The target was a transcriptional regulator of the Rrf2 family from Lachnospiraceae, or possibly one domain of it. The site under study combined helical surface near the start of the chain with neighbouring loops and a charged loop from further along.

Target sequence: MKISTKGRYGLRALVDLAVNVSGQPVPLTAIAARQRMSVNYLEQVFGQLRRGGILQSTKGAGGGYSLSRDPSCITVREILEVLEGPFCITDADRDGREDKISRAVRALLWEEIDRRTACLLEEKTLNDLIKKEADPDNAGKQVHAETDA

Starting binder: SDEEWAILKKAKAKLEARIDDLDAQIESVNDKQFLAERAKDKKAEKALYAEMSSLQKKLKISEQALEVVKALMNQ

Co-folded model of the target and the binder:
């Protein structure tokens, strides 16, 4: 399975939001700067996440985005379905020229990949992604280099 | 029929390849948009927003066509 640019960039930006929300909405421009993304593109992606019920927006000078639910209640599958649309993980080619055994083996491999991917996407939550970002191995990189005035 | 299915399978593969190519172009334009925004290059920003919009429309059309092909293959 290949996750699109929208899916990858949306997940990065959503984790950034979830890490940085602390009782106040997070401004979109701050996320864009930290993640080195176009503000215009990020606005489109977060608009989609808001329409999909993952984000809430607050207008005005102190406005921005916040999570609609606890990050432990938002699955990675749900996030990707909002961003990618309904998707079928099963896309193994079936070819009438291939012998029966070779075709069956290929189909079983794709089915296993789909099954493992579906399990991961349904078992992992935004909270799991936040905890992984905060992991000491990942936290060894300094956070304050780009955020200082 | 086998012939019909073979035609649909070929169309599916072509649409998938087109979607991958369009997605790669979108990533490239987004990188350029970030740089243009940082440089405050308004001429480049305008051109890149138009390019992004065009690519996103083409992607949506290709994705819709792929869904039709997949639906026909599942009948």
């Amino acid at each position: 399975m290949k996750i699109s640019t929208k899916g990858r960039y949306g997940l990065r930006a959503l984790v950034d939001l979830a890490v940085n929300v602390s009782g106040q909405p997070v401004p979109l421009t701050a996320i864009a700067a930290r993640q080195r993304m176009s503000v215009n593109y990020l606005e489109q992606v977060f608009g989609q996440l808001r329409r999909g019920g993952i984000l809430q927006s607050t207008k005005g000078a102190g406005g921005g985005y916040s999570l609609s639910r606890d990050p432990s209640c938002i699955t990675v599958r749900e996030i990707l379905e909002v961003l990618e649309g309904p998707f079928c993980i099963t896309d193994a080619d079936r070819d009438g020229r291939e012998d029966k055994i070779s075709r069956a083996v290929r189909a079983l491999l794709w089915e296993e990949i789909d099954r493992r991917t579906a399990c991961l996407l349904e078992e992992k939550t935004l909270n799991d992604l936040i905890k992984k970002e905060a992991d000491p191995d990942n936290a060894g990189k300094q956070v304050h280099a780009e955020t200082d005035a | 029929s086998d012939e019909e299915w073979a035609i649909l399978k070929k169309a599916k593969a072509k649409l998938e390849a087109r979607i991958d190519d369009l997605d790669a172009q979108i990533e490239s334009v987004n990188d350029k948009q970030f740089l243009a925004e940082r440089a405050k290059d308004k001429k480049a920003e305008k051109a890149l927003y138009a390019e992004m919009s065009s690519l996103q429309k083409k992607l949506k059309i290709s994705e819709q066509a792929l869904e039709v092909v997949k639906a026909l293959m599942n009948q």

These effects come from structures predicted by computer and judged at the interface, with nothing measured. Each mutant was compared with the template, the best design up to that point, which was initially the 75-residue starting binder. Swaps always refer to binder residues.

## Mutant 1

This mutant combined Trp5Gln, Asp20Glu, Asp23His and Glu37Lys. Trp5 had rested against the target's Arg94, and Asp20 had grazed Lys2. Asp23 had touched Ser4 and hydrogen-bonded to Thr5, while Glu37 had bonded to Ser38 and the backbone of Val39.

By the model, it was much less likely to bind and had no reliable placement. Both Asp23 and Glu37 had offered carboxylates that accept hydrogen bonds, so losing them was a plausible cause.

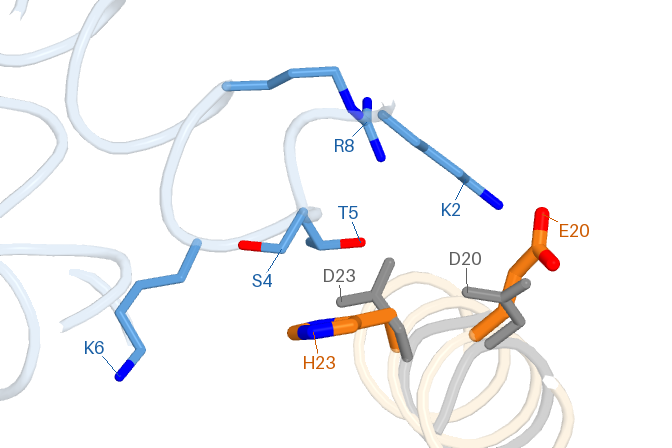
Asp23His and Asp20Glu are overlaid on the template's pose near target Lys2, Ser4 and Thr5, with old side chains gray, new ones orange and target residues blue. In every panel, a dashed line is a polar contact in that particular model; the text follows the consensus of the predictions, so the two can differ.

## Mutant 2

Asp23Asn, Glu37Phe and Arg38Lys came next. Besides the hydrogen-bonding acids, this changed an arginine that had sat near the like-charged target Arg36.

Predicted binding became far less likely, and no dependable pose emerged. Asparagine keeps aspartate's shape without its charge, and phenylalanine cannot replace glutamate's hydrogen bonds; either could have mattered.

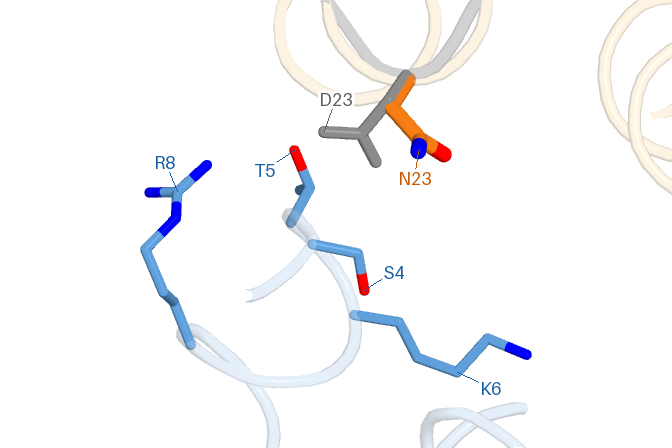
Asp23Asn is overlaid on the template's pose beside target Ser4, Thr5 and Arg8.

## Mutant 3

The swaps were Asp23Ile, Phe34Glu, Glu37Leu and Tyr49Leu. The two acids had bonded around target Thr5 and Ser38, Phe34 had lain against Arg36 and Met37, and Tyr49 against Asn40.

The model rated this mutant much less likely to bind and could not place it with confidence. Hydrocarbon side chains at 23 and 37 probably left the target's hydrogen-bond donors without partners.

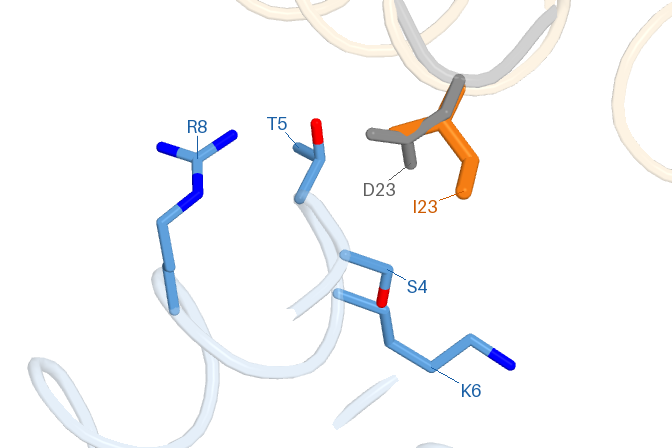
Asp23Ile is laid onto the template's pose by target Ser4 and Thr5.

## Mutant 4

Asp31Lys, Phe34Ile and Met52Phe replaced residues that had, respectively, brushed target Tyr9, covered Arg36 and Met37, and leaned on Tyr41.

The modelled chance of binding fell sharply, with no trustworthy pose. Sparing Asp23 and Glu37 was thus not enough. Reshaped hydrophobic contacts or the reversed charge at 31 might have been responsible.

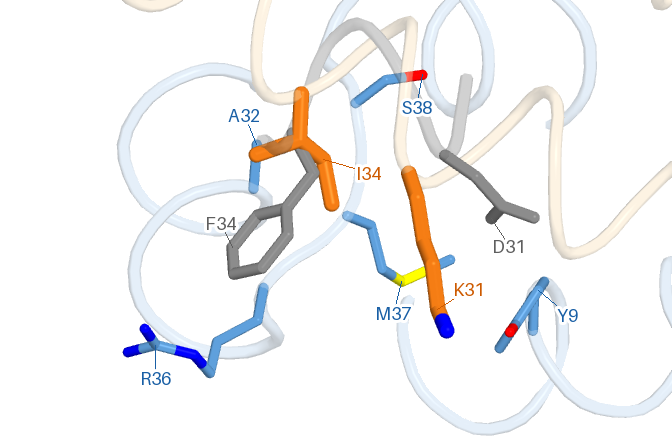
Phe34Ile and Asp31Lys are shown with target Tyr9, Arg36 and Met37.

## Mutant 5

Here Lys9Gln joined Asp23Leu and Glu27Leu. Lys9 had touched target Asp95, and Asp23 had held Thr5. Glu27 had touched Thr5, formed a salt bridge with Arg8 and hydrogen-bonded to Tyr9.

Binding was far less likely in the prediction, which left the pose unresolved. Leucines can fill space here, but probably could not make up for the polar bonds of the two acids.

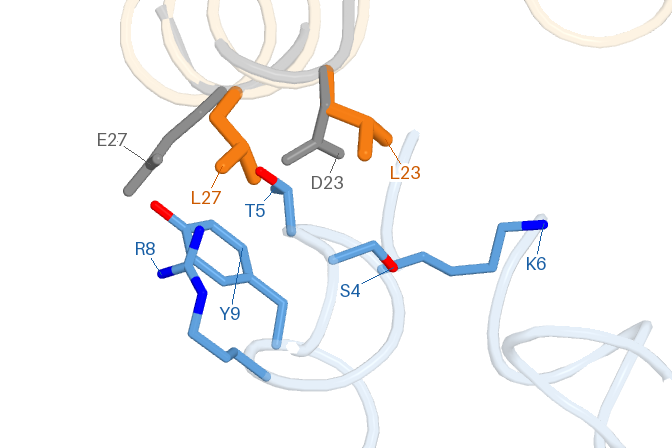
Asp23Leu and Glu27Leu are overlaid on the template's pose beside target Thr5, Arg8 and Tyr9.

## Mutant 6

Asp23Glu, Asp31Ser and Glu37Asp changed the lengths of the acids facing target Thr5 and Ser38, and replaced the one skimming Tyr9.

The model found no convincing pose and judged binding much less likely. Charge was preserved at 23 and 37, which suggested that reach mattered too, although Asp31Ser could have contributed.

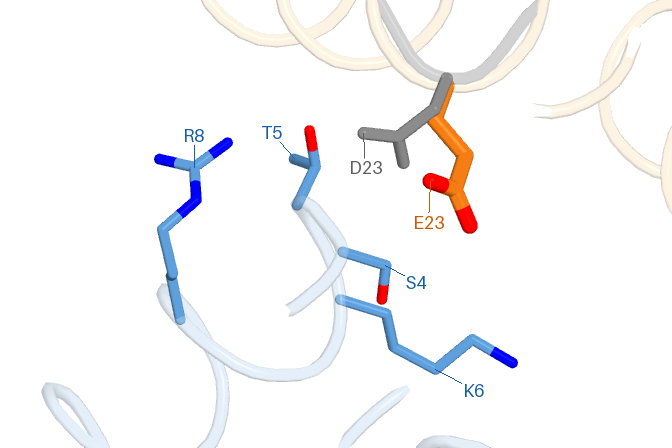
Asp23Glu is laid onto the template's pose near target Ser4, Thr5 and Arg8.

## Mutant 7

This mutant carried Trp5Tyr, Asp23Met, Asn30Tyr and Asp31Leu. Asn30 had nestled against target Tyr9 and Tyr41 and bonded to the Ser38 backbone. The other three had met Arg94, Thr5 and, lightly, Tyr9.

It was predicted to be far less likely to bind, and its position was uncertain. A ring at 30 may have crowded the target's tyrosines, while methionine lacked Asp23's carboxylate.

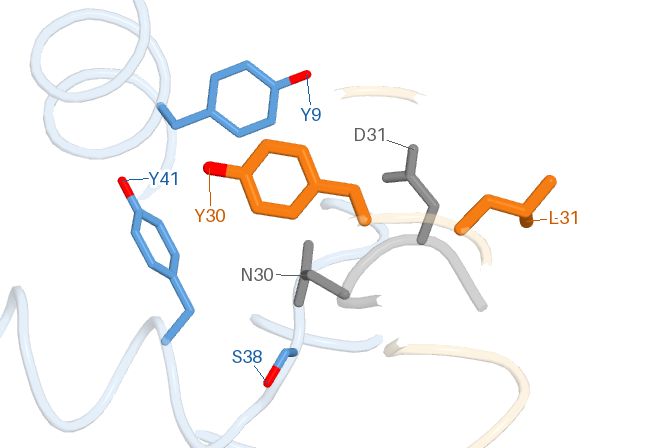
Asn30Tyr and Asp31Leu appear with target Tyr9, Ser38 and Tyr41.

## Mutant 8

Lys9Asp, Asp23Leu and Phe34Tyr altered the contacts with target Asp95, with Ser4 and Thr5, and with Arg36 and Met37, respectively.

Computed prospects of binding dropped steeply, leaving no credible pose. Losing Asp23's bonds was again a candidate cause, as was placing a new acid near Asp95.

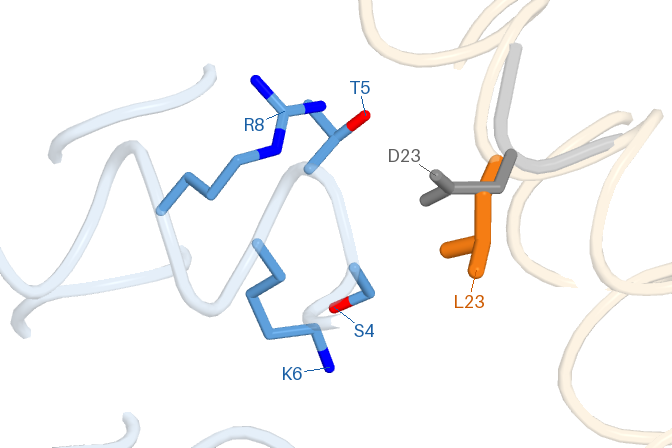
Asp23Leu is overlaid on the template's pose next to target Ser4 and Thr5.

## Mutant 9

Asp23Asn, Glu27Arg and Asn30Asp changed successive turns of the first helix, which had bonded to target Thr5, to Arg8 and Tyr9, and to Ser38.

By the model, this mutant was much less likely to bind, with no secure placement. Arginine at 27 would face the positive Arg8, probably turning attraction into repulsion.

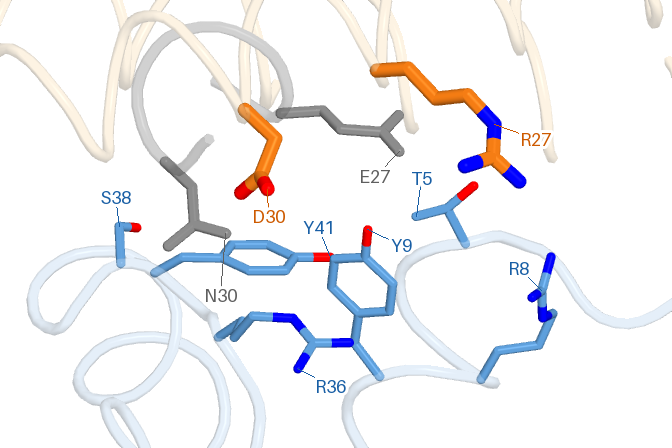
Asn30Asp and Glu27Arg are shown among target Arg8, Tyr9, Ser38 and Tyr41.

## Mutant 10

The swaps were Glu27Pro, Asn30His, Asp31Asn and Glu37Lys. The first three old residues had all touched target Tyr9, Asp31 only faintly, and Glu37 had held Ser38 and Val39.

The prediction made binding far less likely and settled on no firm pose. Proline tends to disrupt helices, and neither it nor lysine could supply the bonds of the glutamate it replaced.

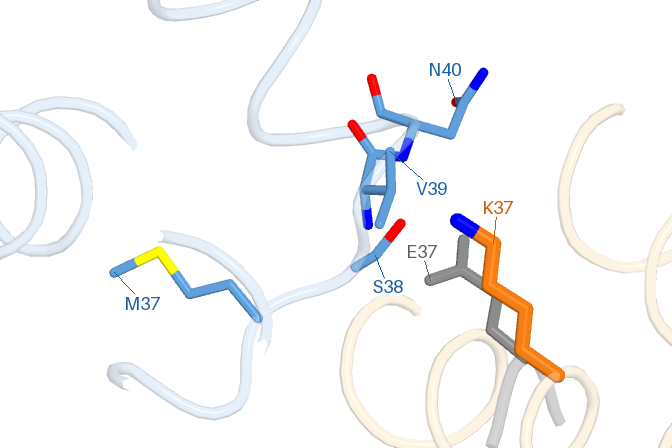
Glu37Lys is laid onto the template's pose beside target Ser38, Val39 and Asn40.

## Mutant 11

Trp5Gln, Lys9Glu, Glu27Phe and Phe34Gln replaced partners of target Arg94, Asp95, Arg8 and Met37, respectively.

Much less likely to bind was the model's verdict, and the pose was unreliable. Removing a salt bridge along with two aromatic contacts may have stripped away too much of the interface.

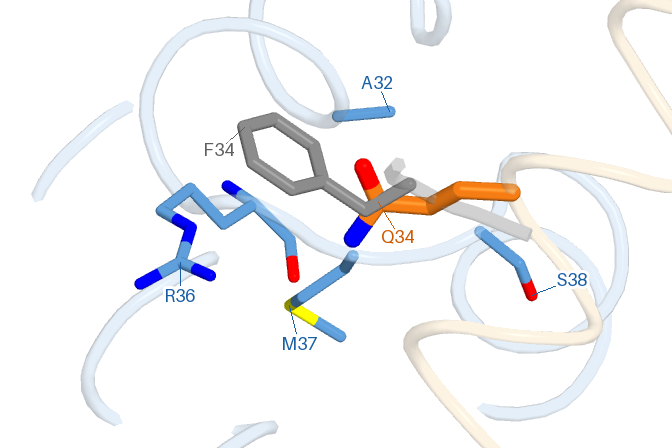
Phe34Gln is shown with target Ala32, Arg36 and Met37.

## Mutant 12

Trp5Tyr, Asn30Phe and Asp31Asn changed the ring on target Arg94, the residue against Tyr9 and Tyr41, and its neighbour at the edge of Tyr9.

This mutant was far less likely to bind by the model, which could not position it reliably. Phenylalanine was the largest gain in size, and its loss echoed those with tyrosine and histidine at 30, hinting at limited room.

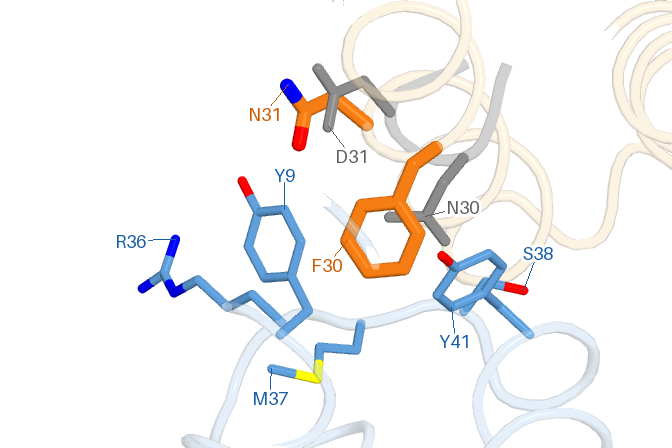
Asn30Phe and Asp31Asn appear beside target Tyr9, Ser38 and Tyr41.

## Mutant 13

Lys12Arg, Glu16Asp and Glu37Val were tried together. Lys12 had grazed target Asp91 and Asp93, Glu16 had sat near the like-charged Asp91, and Glu37 had bonded to Ser38 and Val39.

Modelled binding became much less likely. Arg12 formed a salt bridge with Asp91, Asp16 made no lasting contact, and the binder's Gln33 gained a hydrogen bond to Ser38. Val37, however, lost hold of the target, which probably outweighed those gains.

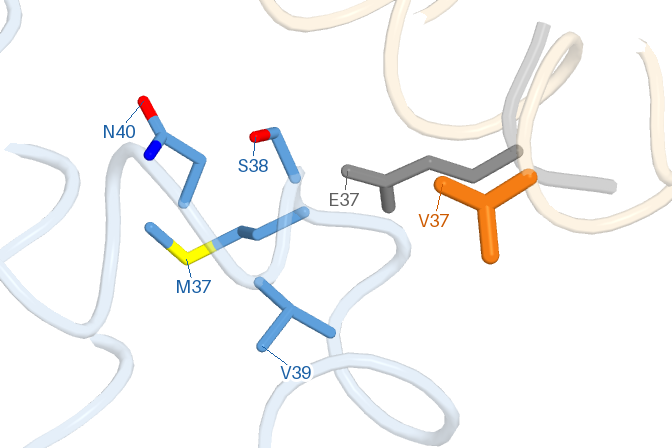
Glu37Val is shown with target Ser38, Val39 and Asn40.

## Mutant 14

This mutant combined Asn30Val, Gln33Glu and Tyr49Lys. Asn30 had touched target Tyr9 and Tyr41 and bonded to the Ser38 backbone, Gln33 had rested on Ser38, and Tyr49 on Asn40.

It was more likely to bind, by the model, and became the template. Val30 kept both tyrosine contacts without the backbone bond, and Lys49 still touched Asn40. Glu33 hydrogen-bonded to Ser38 and Asn40, while Glu37 gave up its bond to Ser38. A compact hydrophobic residue against the rings and another carboxylate by the polar residues both plausibly helped, but neither was tested alone.

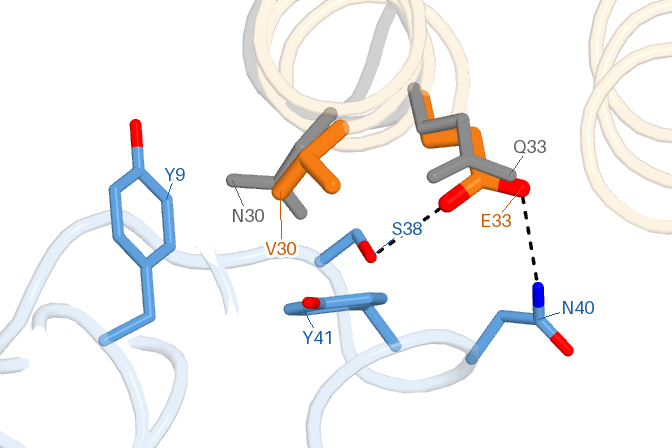
Asn30Val and Gln33Glu are shown with target Tyr9, Ser38, Asn40 and Tyr41.

## Mutant 15

Trp5Tyr, Leu35Val, Arg38Gln and Glu63Gln were made on the new template. There, Trp5, Leu35 and Glu63 had no persistent target contact, and Arg38 lay near target Arg36.

The predicted likelihood of binding rose, and all four swaps were carried forward. Tyr5 settled against Arg94, while the other three new residues made no lasting contact. The ring contact and relief of repulsion from Arg36 were both possible reasons. Trp5Tyr had also appeared in mutants 7 and 12, so any benefit depended on its company.

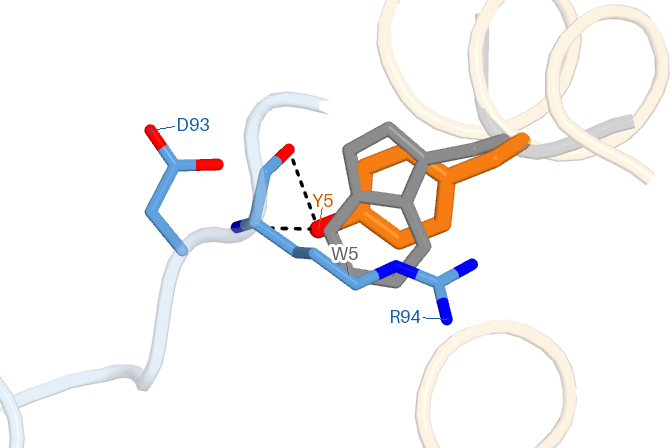
Trp5Tyr is shown near target Asp93 and Arg94, with the old binder laid onto the new pose.

## Mutant 16

The swaps were Lys9Ile, Glu27Ala and Glu37Ile. Lys9 had brushed target Asp93 and Arg94, Glu27 had bonded to Arg8 and Tyr9, and Glu37 to the backbone of Val39 and Asn40.

The model judged this mutant less likely to bind, so the template stayed. Ile9 touched Gly96, Ala27 retained only Thr5, and Ile37 merely skimmed Ser38 through Asn40. The binder's Ile26 gained contact with Tyr41, while Phe34 left Ser38. The new packing apparently did not repay the lost polar bonds.

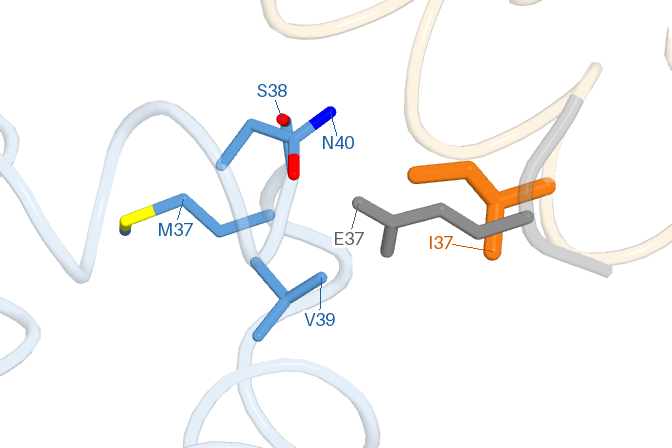
Glu37Ile is shown beside target Ser38, Val39 and Asn40.

## Mutant 17

Glu16Arg, Asp23Ser and Lys70Tyr changed the acid near target Asp91, the acid holding Ser4 and Thr5, and a lysine salt-bridged to Asp91.

Binding was much less likely according to the model. Ser23 kept only the bond from its own backbone to Thr5, Arg16 hardly reached Asp91, and Tyr70 lay against Arg94. The binder's Tyr5 gained contact with Arg97 and Lys12 a salt bridge with Asp95, but Asp31 lost its bond to Tyr9 and Phe34 its contact with Ser38. Losing Asp23's side-chain bonds and Lys70's salt bridge probably drove the decline.

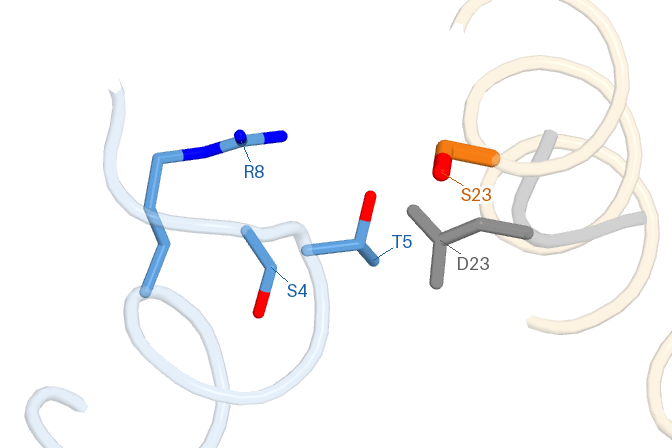
Asp23Ser is shown with target Ser4, Thr5 and Arg8.

## What the target wanted

Mutant 15 was the best design, with a confidently predicted interface, and was far more likely to bind than the start, by the model. It carried Trp5Tyr, Asn30Val, Gln33Glu, Leu35Val, Arg38Gln, Tyr49Lys and Glu63Gln.

Final binder: SDEEYAILKKAKAKLEARIDDLDAQIESVVDKEFVAEQAKDKKAEKALKAEMSSLQKKLKISQQALEVVKALMNQ

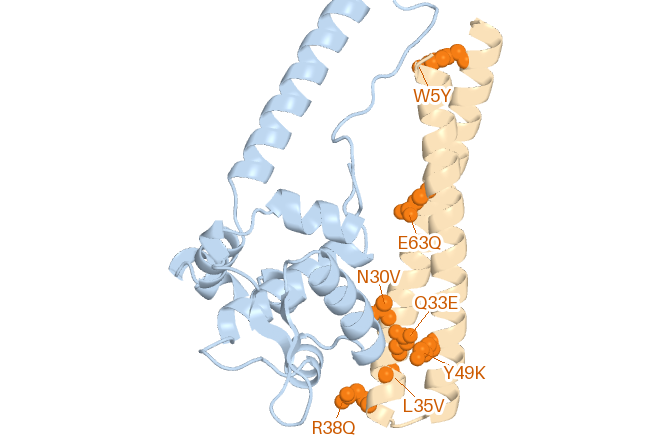
The final complex shows the target in pale blue and the binder in pale orange, with side chains that differ from the start as orange spheres.

Because swaps always came in groups, each preference is an inference. The predictions favored a row of acids along the binder's first helix: Asp23 for target Thr5, Glu27 for Arg8 and Tyr9, Glu33 for Ser38 and Asn40, and Glu37 for the backbone of Val39 and Asn40. Every mutant that replaced Asp23, Glu27 or Glu37 fared worse, even the one that kept acids of different lengths at 23 and 37.

Between these acids, the predictions favored a compact valine at 30 against Tyr9 and Tyr41, and phenylalanine at 34 over Arg36 and Met37. The best design also set Tyr5 on Arg94 and Asp31 on Tyr9, and had a neutral residue at 38. Its second helix supplied Lys49 for Asn40, Met52 for Tyr41, Gln56 for Gln44 and Lys70 for Asp91.

The changes to avoid, by the model, were rings or an acid at 30, replacement of Phe34, and above all trading the hydrogen-bonding acids for hydrophobic or positive side chains.